# Antibody Fv variants against a Bacteroidales winged helix-turn-helix domain-containing protein

Target sequence: MEKANIGFKAGIIFEKLGETGLITIAELARRLNFAADETALAAGWLARENKIYIERRNGLLYIRKE

Starting Fv: VH: EVQLVQSGAEVKKPGSSVKVSCKASGYTFTTLFIHWVRQAPGQGLEWIGEILPKYGIKNYNQKFKDRATLTVDKSTSTAYMELSSLRSEDTAVYYCARENSGTANGFGGGIWGQGTLVTVSS VL: DIQMTQSPSSVSASVGDRVTITCKASQGIDNALAWYQQKPGKSPKLLIYAAGNLASGVPSRFSDSGSGTDFTLTISSLQPEDFATYFCQQSFGLPYTFGGGTKVEIK

The site is a helical surface of the target that combines charged residues (E15, K16, E19 and R31) with the hydrophobic I12 and L32. Numbering runs sequentially along each chain and follows no antibody scheme. All structures and binding effects here are computed, and none is measured.

In the starting design, heavy-chain E99 forms salt bridges with target K16 and R31, heavy-chain E50 with target R31, and heavy-chain K54 with target E15. Heavy-chain Y55 and I57 rest against target I12 and L32 respectively, while CDR-H3 hydrogen-bonds to target E19. Each variant is built on and compared with the baseline, the best design up to that point.

1. Due to heavy-chain F33Y and E50L, the predicted interaction is severely undermined. In the baseline, heavy-chain F33 lies against target K16 and R31, and heavy-chain E50 pairs with that arginine. The variant cannot be placed reliably on the target. Removing a countercharge or crowding in a hydroxyl could be responsible, but the changes are not tested separately. Neither is kept.

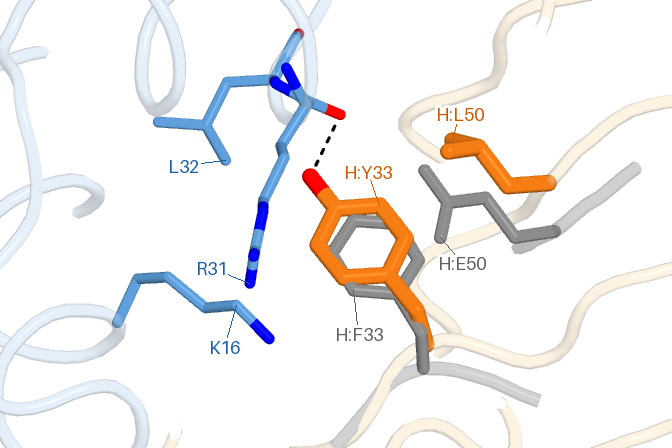
Heavy-chain F33Y and E50L beside target K16, R31 and L32, with old side chains gray, new ones orange and target residues blue. These views use one predicted model apiece and draw its polar contacts as dashes; only those that persist from model to model count as bonds in the text.

2. Heavy-chain E99D has as its computed consequence a large loss in complex formation. The baseline glutamate bridges target K16 and R31, whereas the variant has no dependable binding geometry. Aspartate keeps the charge but is one methylene shorter, which suggests that reach matters here. Glutamate stays.

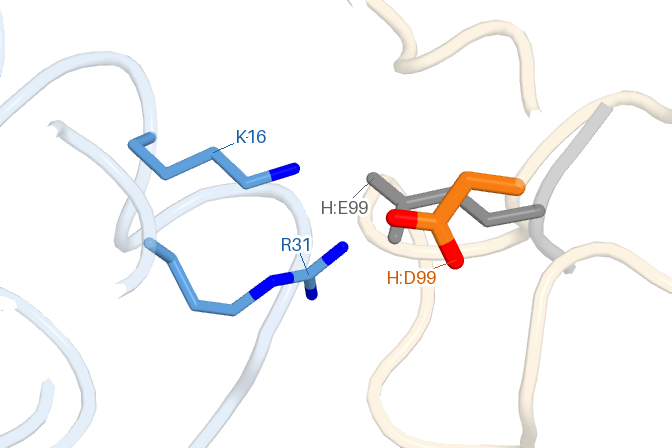
Heavy-chain E99D, laid onto the baseline pose, with target K16 and R31.

3. The Fv carrying heavy-chain T31S and G102I falls far below the baseline in predicted binding. Heavy-chain T31 originally touches target E15 and K16, and heavy-chain G102 makes a backbone-to-backbone hydrogen bond with target E19. The variant's contacts are uncertain. Isoleucine may obstruct the close approach that glycine allows, and serine gives up a methyl group, so either could contribute. Both are dropped.

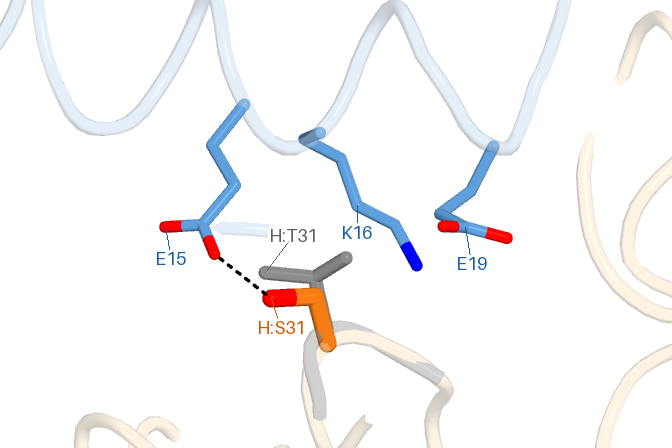
Heavy-chain T31S with target E15, K16 and E19.

4. With light-chain Y96V, the modelled interaction is essentially undisturbed. This CDR-L3 tyrosine hydrogen-bonds to target R31, while valine makes no lasting contact. The bond appears dispensable, perhaps because heavy-chain carboxylates already engage the arginine. The baseline retains tyrosine.

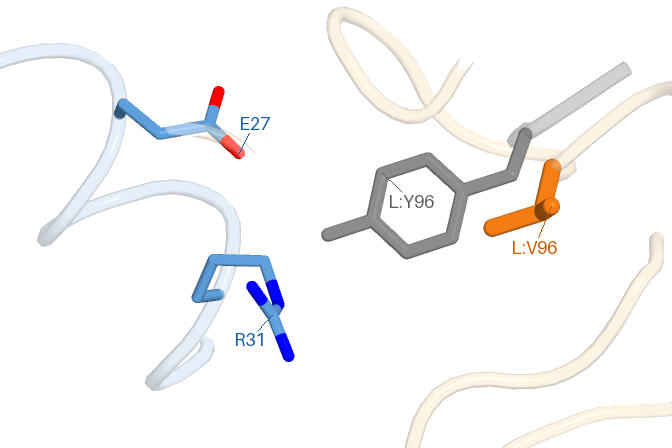
Light-chain Y96V with target E27 and R31.

5. For heavy-chain Y55L with light-chain G93R, the predicted result is a large loss in binding. The baseline tyrosine covers target I12 and hydrogen-bonds to target E15, while the glycine only grazes target R30. No trustworthy complex emerges for the variant. Leucine cannot supply that hydrogen bond, and the new arginine may repel target R30, though the blame cannot be divided. The baseline stands.

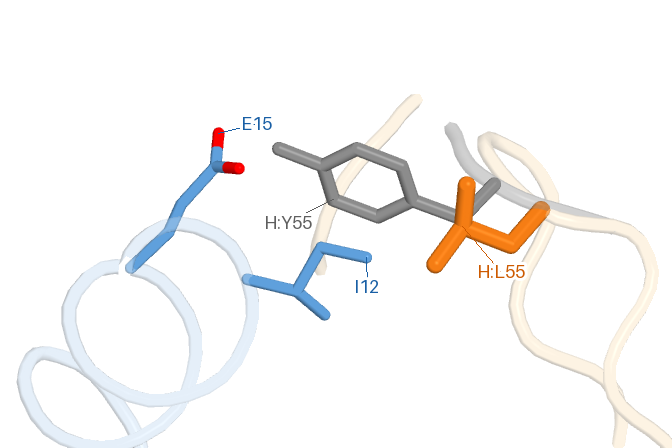
Heavy-chain Y55L with target I12 and E15.

6. A variant bearing heavy-chain K58N and light-chain Y96R is predicted to underperform the baseline by a wide margin. The original lysine only brushes target N33, and the tyrosine bonds to target R31. The new arrangement is unresolved, so repulsion between the introduced arginine and target R31 is only a plausible reading, and the asparagine may contribute too. Neither change carries forward.

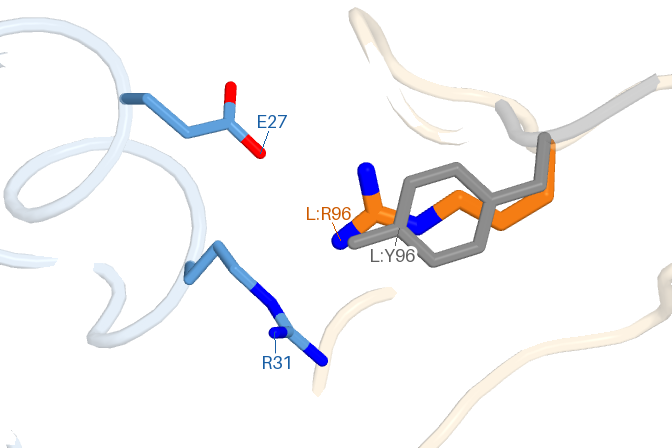
Light-chain Y96R, laid onto the baseline pose, with target E27 and R31.

7. Due to heavy-chain G102A and light-chain F92W, the computed interaction is weakened. In the baseline, the glycine backbone bonds to target E19, and the phenylalanine lies at the fringe of target E27 and R30. The variant has no convincing placement. Both replacements of heavy-chain G102 accompany losses, consistent with a need for glycine, but each comes with a second change. This pair is set aside.

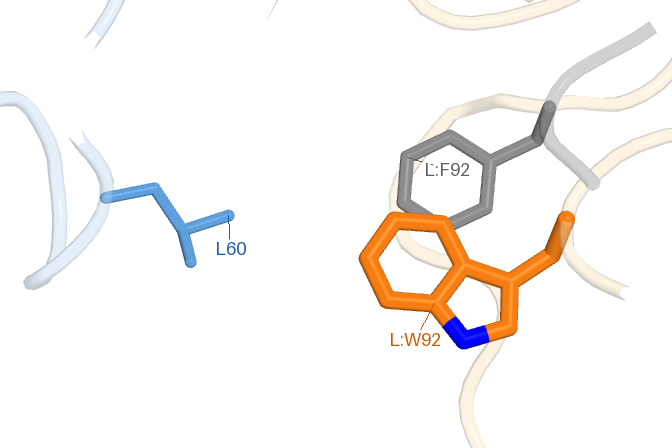
Light-chain F92W with target L60.

8. Heavy-chain T31I brings a predicted gain in complex formation. In CDR-H1, isoleucine preserves threonine's packing against target E15 and K16 and its backbone hydrogen bond to that lysine, and also reaches target E19. Elsewhere, heavy-chain Y55 picks up target F8, and heavy-chain A104 meets target I23. The larger nonpolar side chain probably covers the aliphatic parts of the charged helix residues more fully. This variant becomes the baseline.

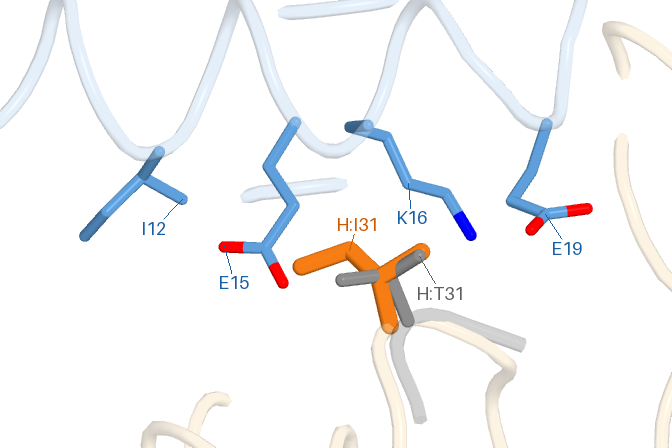
Heavy-chain T31I with target I12, E15, K16 and E19.

9. Carrying heavy-chain K58S and S101R, the Fv roughly matches the baseline in modelled binding. Heavy-chain position 58 stays marginal to target N33, while the arginine replaces a hydrogen bond to target E19 with a salt bridge. Heavy-chain Y55 loses target F8. That loss, or the cost of desolvating the charges, may offset the new pairing. The changes are not adopted.

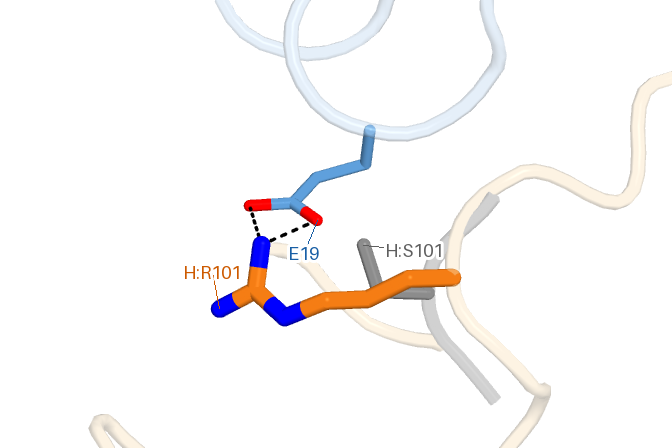
Heavy-chain S101R with target E19.

10. With heavy-chain N105E and light-chain Y96Q, the predicted interaction is undermined. Both original residues skim target R30 and R31. The glutamate retains only a faint contact with target E27, a like charge, and the glutamine has no stable partner. New contacts appear, including heavy-chain F33 with target L32, but heavy-chain I57 leaves that leucine and heavy-chain N59 loses its bond to the target R31 backbone. This suggests an unfavorable shift across the interface, and both changes are discarded.

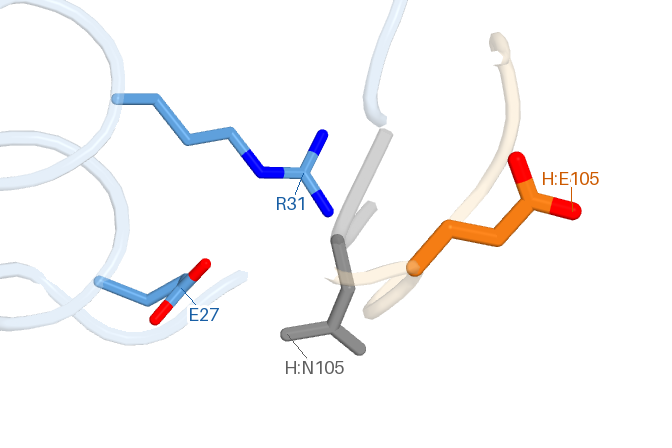
Heavy-chain N105E with target E27 and R31.

11. The computed consequence of heavy-chain N105Y with light-chain F92S is a gain in binding. Both positions are peripheral before and after: the new tyrosine just reaches target R31, and the serine target R30. Light-chain L94 also loses its packing against target R30. These contacts do not explain the improvement. The changes enter the baseline together.

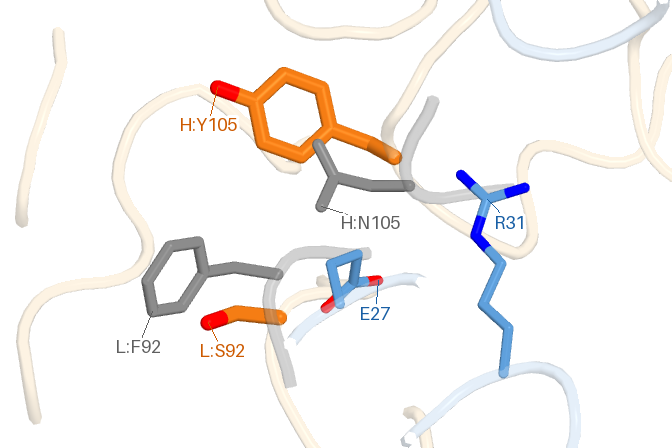
Heavy-chain N105Y and light-chain F92S with target E27 and R31.

12. The Fv with heavy-chain N100V and A104K far outperforms the baseline in predicted binding. Heavy-chain position 100 has no persistent target contact in either form. Lysine keeps alanine's contact with target I23 and its backbone hydrogen bond to target R31, and adds packing against target T20. Heavy-chain T103 takes over the bond to the target E19 backbone from heavy-chain G102, which still bonds to that residue, and heavy-chain I57 gains target I12. A better-seated CDR-H3 is a reasonable inference, and either change could promote it. Both are carried forward.

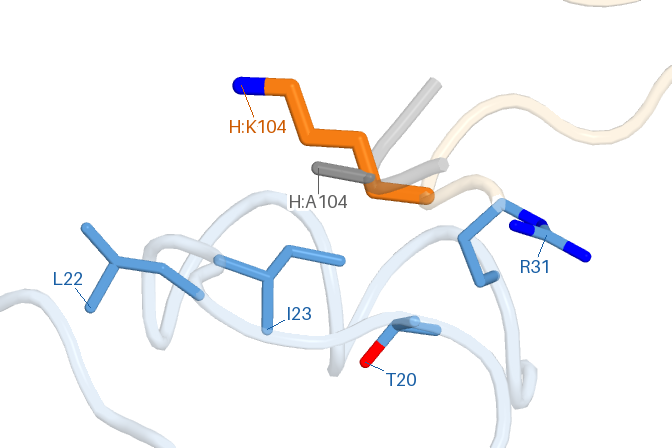
Heavy-chain A104K with target T20, L22, I23 and R31.

13. Due to heavy-chain I57M, the modelled interaction is greatly weakened. Isoleucine in CDR-H2 spans target I12, L32 and F34, whereas methionine lets go of target I12. Hydrogen bonds from heavy-chain K58 to target N33, and from heavy-chain N59 and K104 to target R31, also disappear. Added packing by heavy-chain F33 and a regained salt bridge from heavy-chain E50 to target R31 do not compensate. The patch seems to suit a compact, branched side chain, and isoleucine remains.

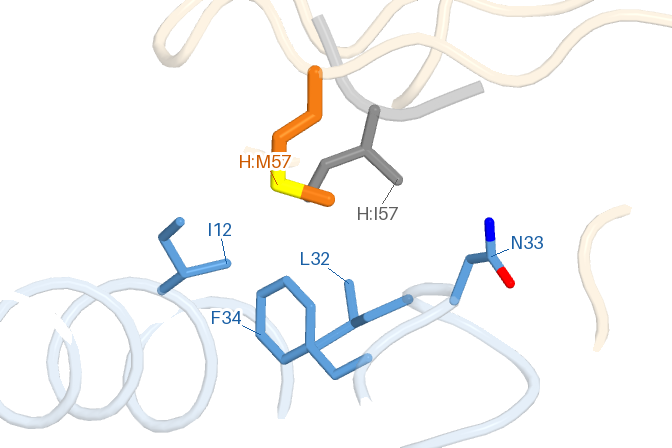
Heavy-chain I57M with target I12, L32, N33 and F34.

14. Light-chain Y96W leads to a large predicted loss in complex formation. In this baseline the tyrosine only grazes target R30 and R31, while tryptophan presses against the latter. Meanwhile, heavy-chain I57 loses target I12, and heavy-chain K104 trades packing against target T20 for a backbone hydrogen bond. The bulkier ring may make its own contact at the expense of the heavy chain's fit. It is not retained.

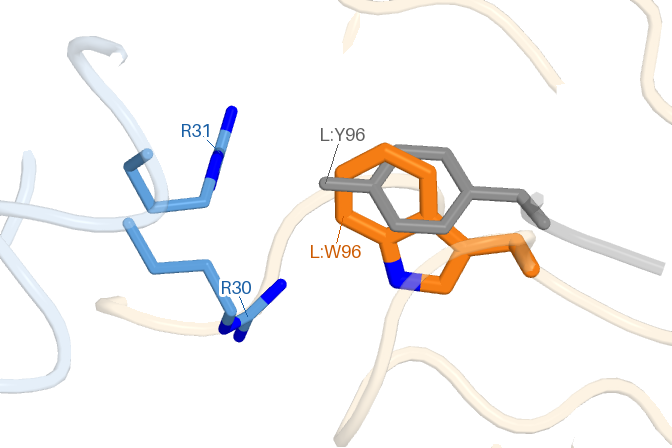
Light-chain Y96W with target R30 and R31.

15. The variant carrying heavy-chain L32K and K104F is expected to bind far less well than the baseline. The new lysine keeps leucine's contact with target E19 and adds a salt bridge. Phenylalanine holds target I23 but exchanges target T20 for T24 and E27. Heavy-chain T103 loses its bond to target E19, and heavy-chain I57 again loses target I12. Displacement of CDR-H3 may be the cost, though neither change is isolated. The baseline is unchanged.

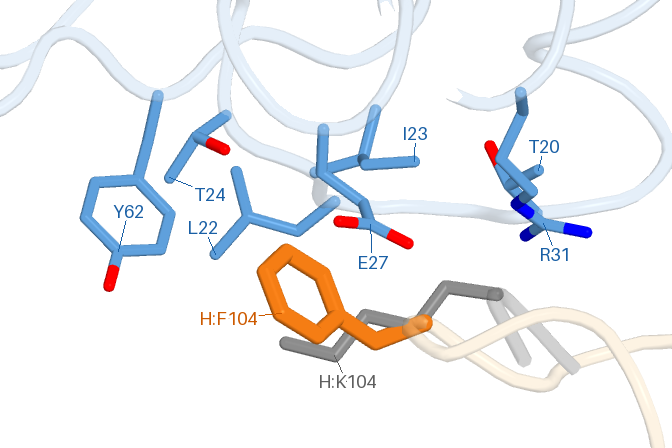
Heavy-chain K104F with nearby target residues, including T20, I23, T24, E27 and R31.

The best design overall is variant 12, which combines heavy-chain T31I, N100V, A104K and N105Y with light-chain F92S. It is predicted to bind far better than the start, and its interface is modelled with confidence.

Final Fv: VH: EVQLVQSGAEVKKPGSSVKVSCKASGYTFTILFIHWVRQAPGQGLEWIGEILPKYGIKNYNQKFKDRATLTVDKSTSTAYMELSSLRSEDTAVYYCAREVSGTKYGFGGGIWGQGTLVTVSS VL: DIQMTQSPSSVSASVGDRVTITCKASQGIDNALAWYQQKPGKSPKLLIYAAGNLASGVPSRFSDSGSGTDFTLTISSLQPEDFATYFCQQSSGLPYTFGGGTKVEIK

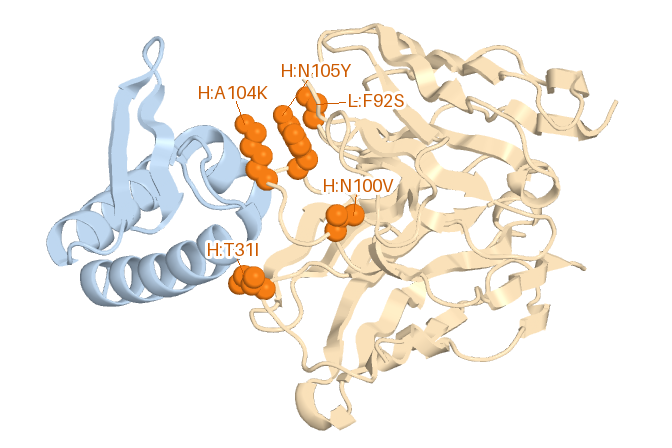
The whole final complex, with the target pale blue, the binder pale orange and side chains that differ from the start as orange spheres.

The predictions favor an interface led by the heavy chain, with nonpolar packing around well-placed charges. Heavy-chain position 99 needs the reach of glutamate to pair with target K16 and R31. Isoleucine suits heavy-chain position 31, along target E15, K16 and E19, and heavy-chain position 57, across target I12, L32 and F34. Heavy-chain Y55 offers a ring to target F8 and I12 and a hydrogen bond to target E15, which also pairs with heavy-chain K54.

In CDR-H3, the favored arrangement has heavy-chain S101, G102 and T103 hydrogen-bonding to target E19, and heavy-chain K104 lying over target T20 and I23. Heavy-chain V100 and K104 are supported only as a pair, as are heavy-chain Y105 and light-chain S92.

The predictions argue most directly against aspartate at heavy-chain 99, methionine at heavy-chain 57 and tryptophan at light-chain 96, where valine is tolerated in the starting design. Paired changes also counsel caution in replacing heavy-chain G102 or Y55, or in putting arginine near target R30 and R31. An extra salt bridge or local contact is no assurance of better predicted binding, especially when packing against target I12 and T20 is lost.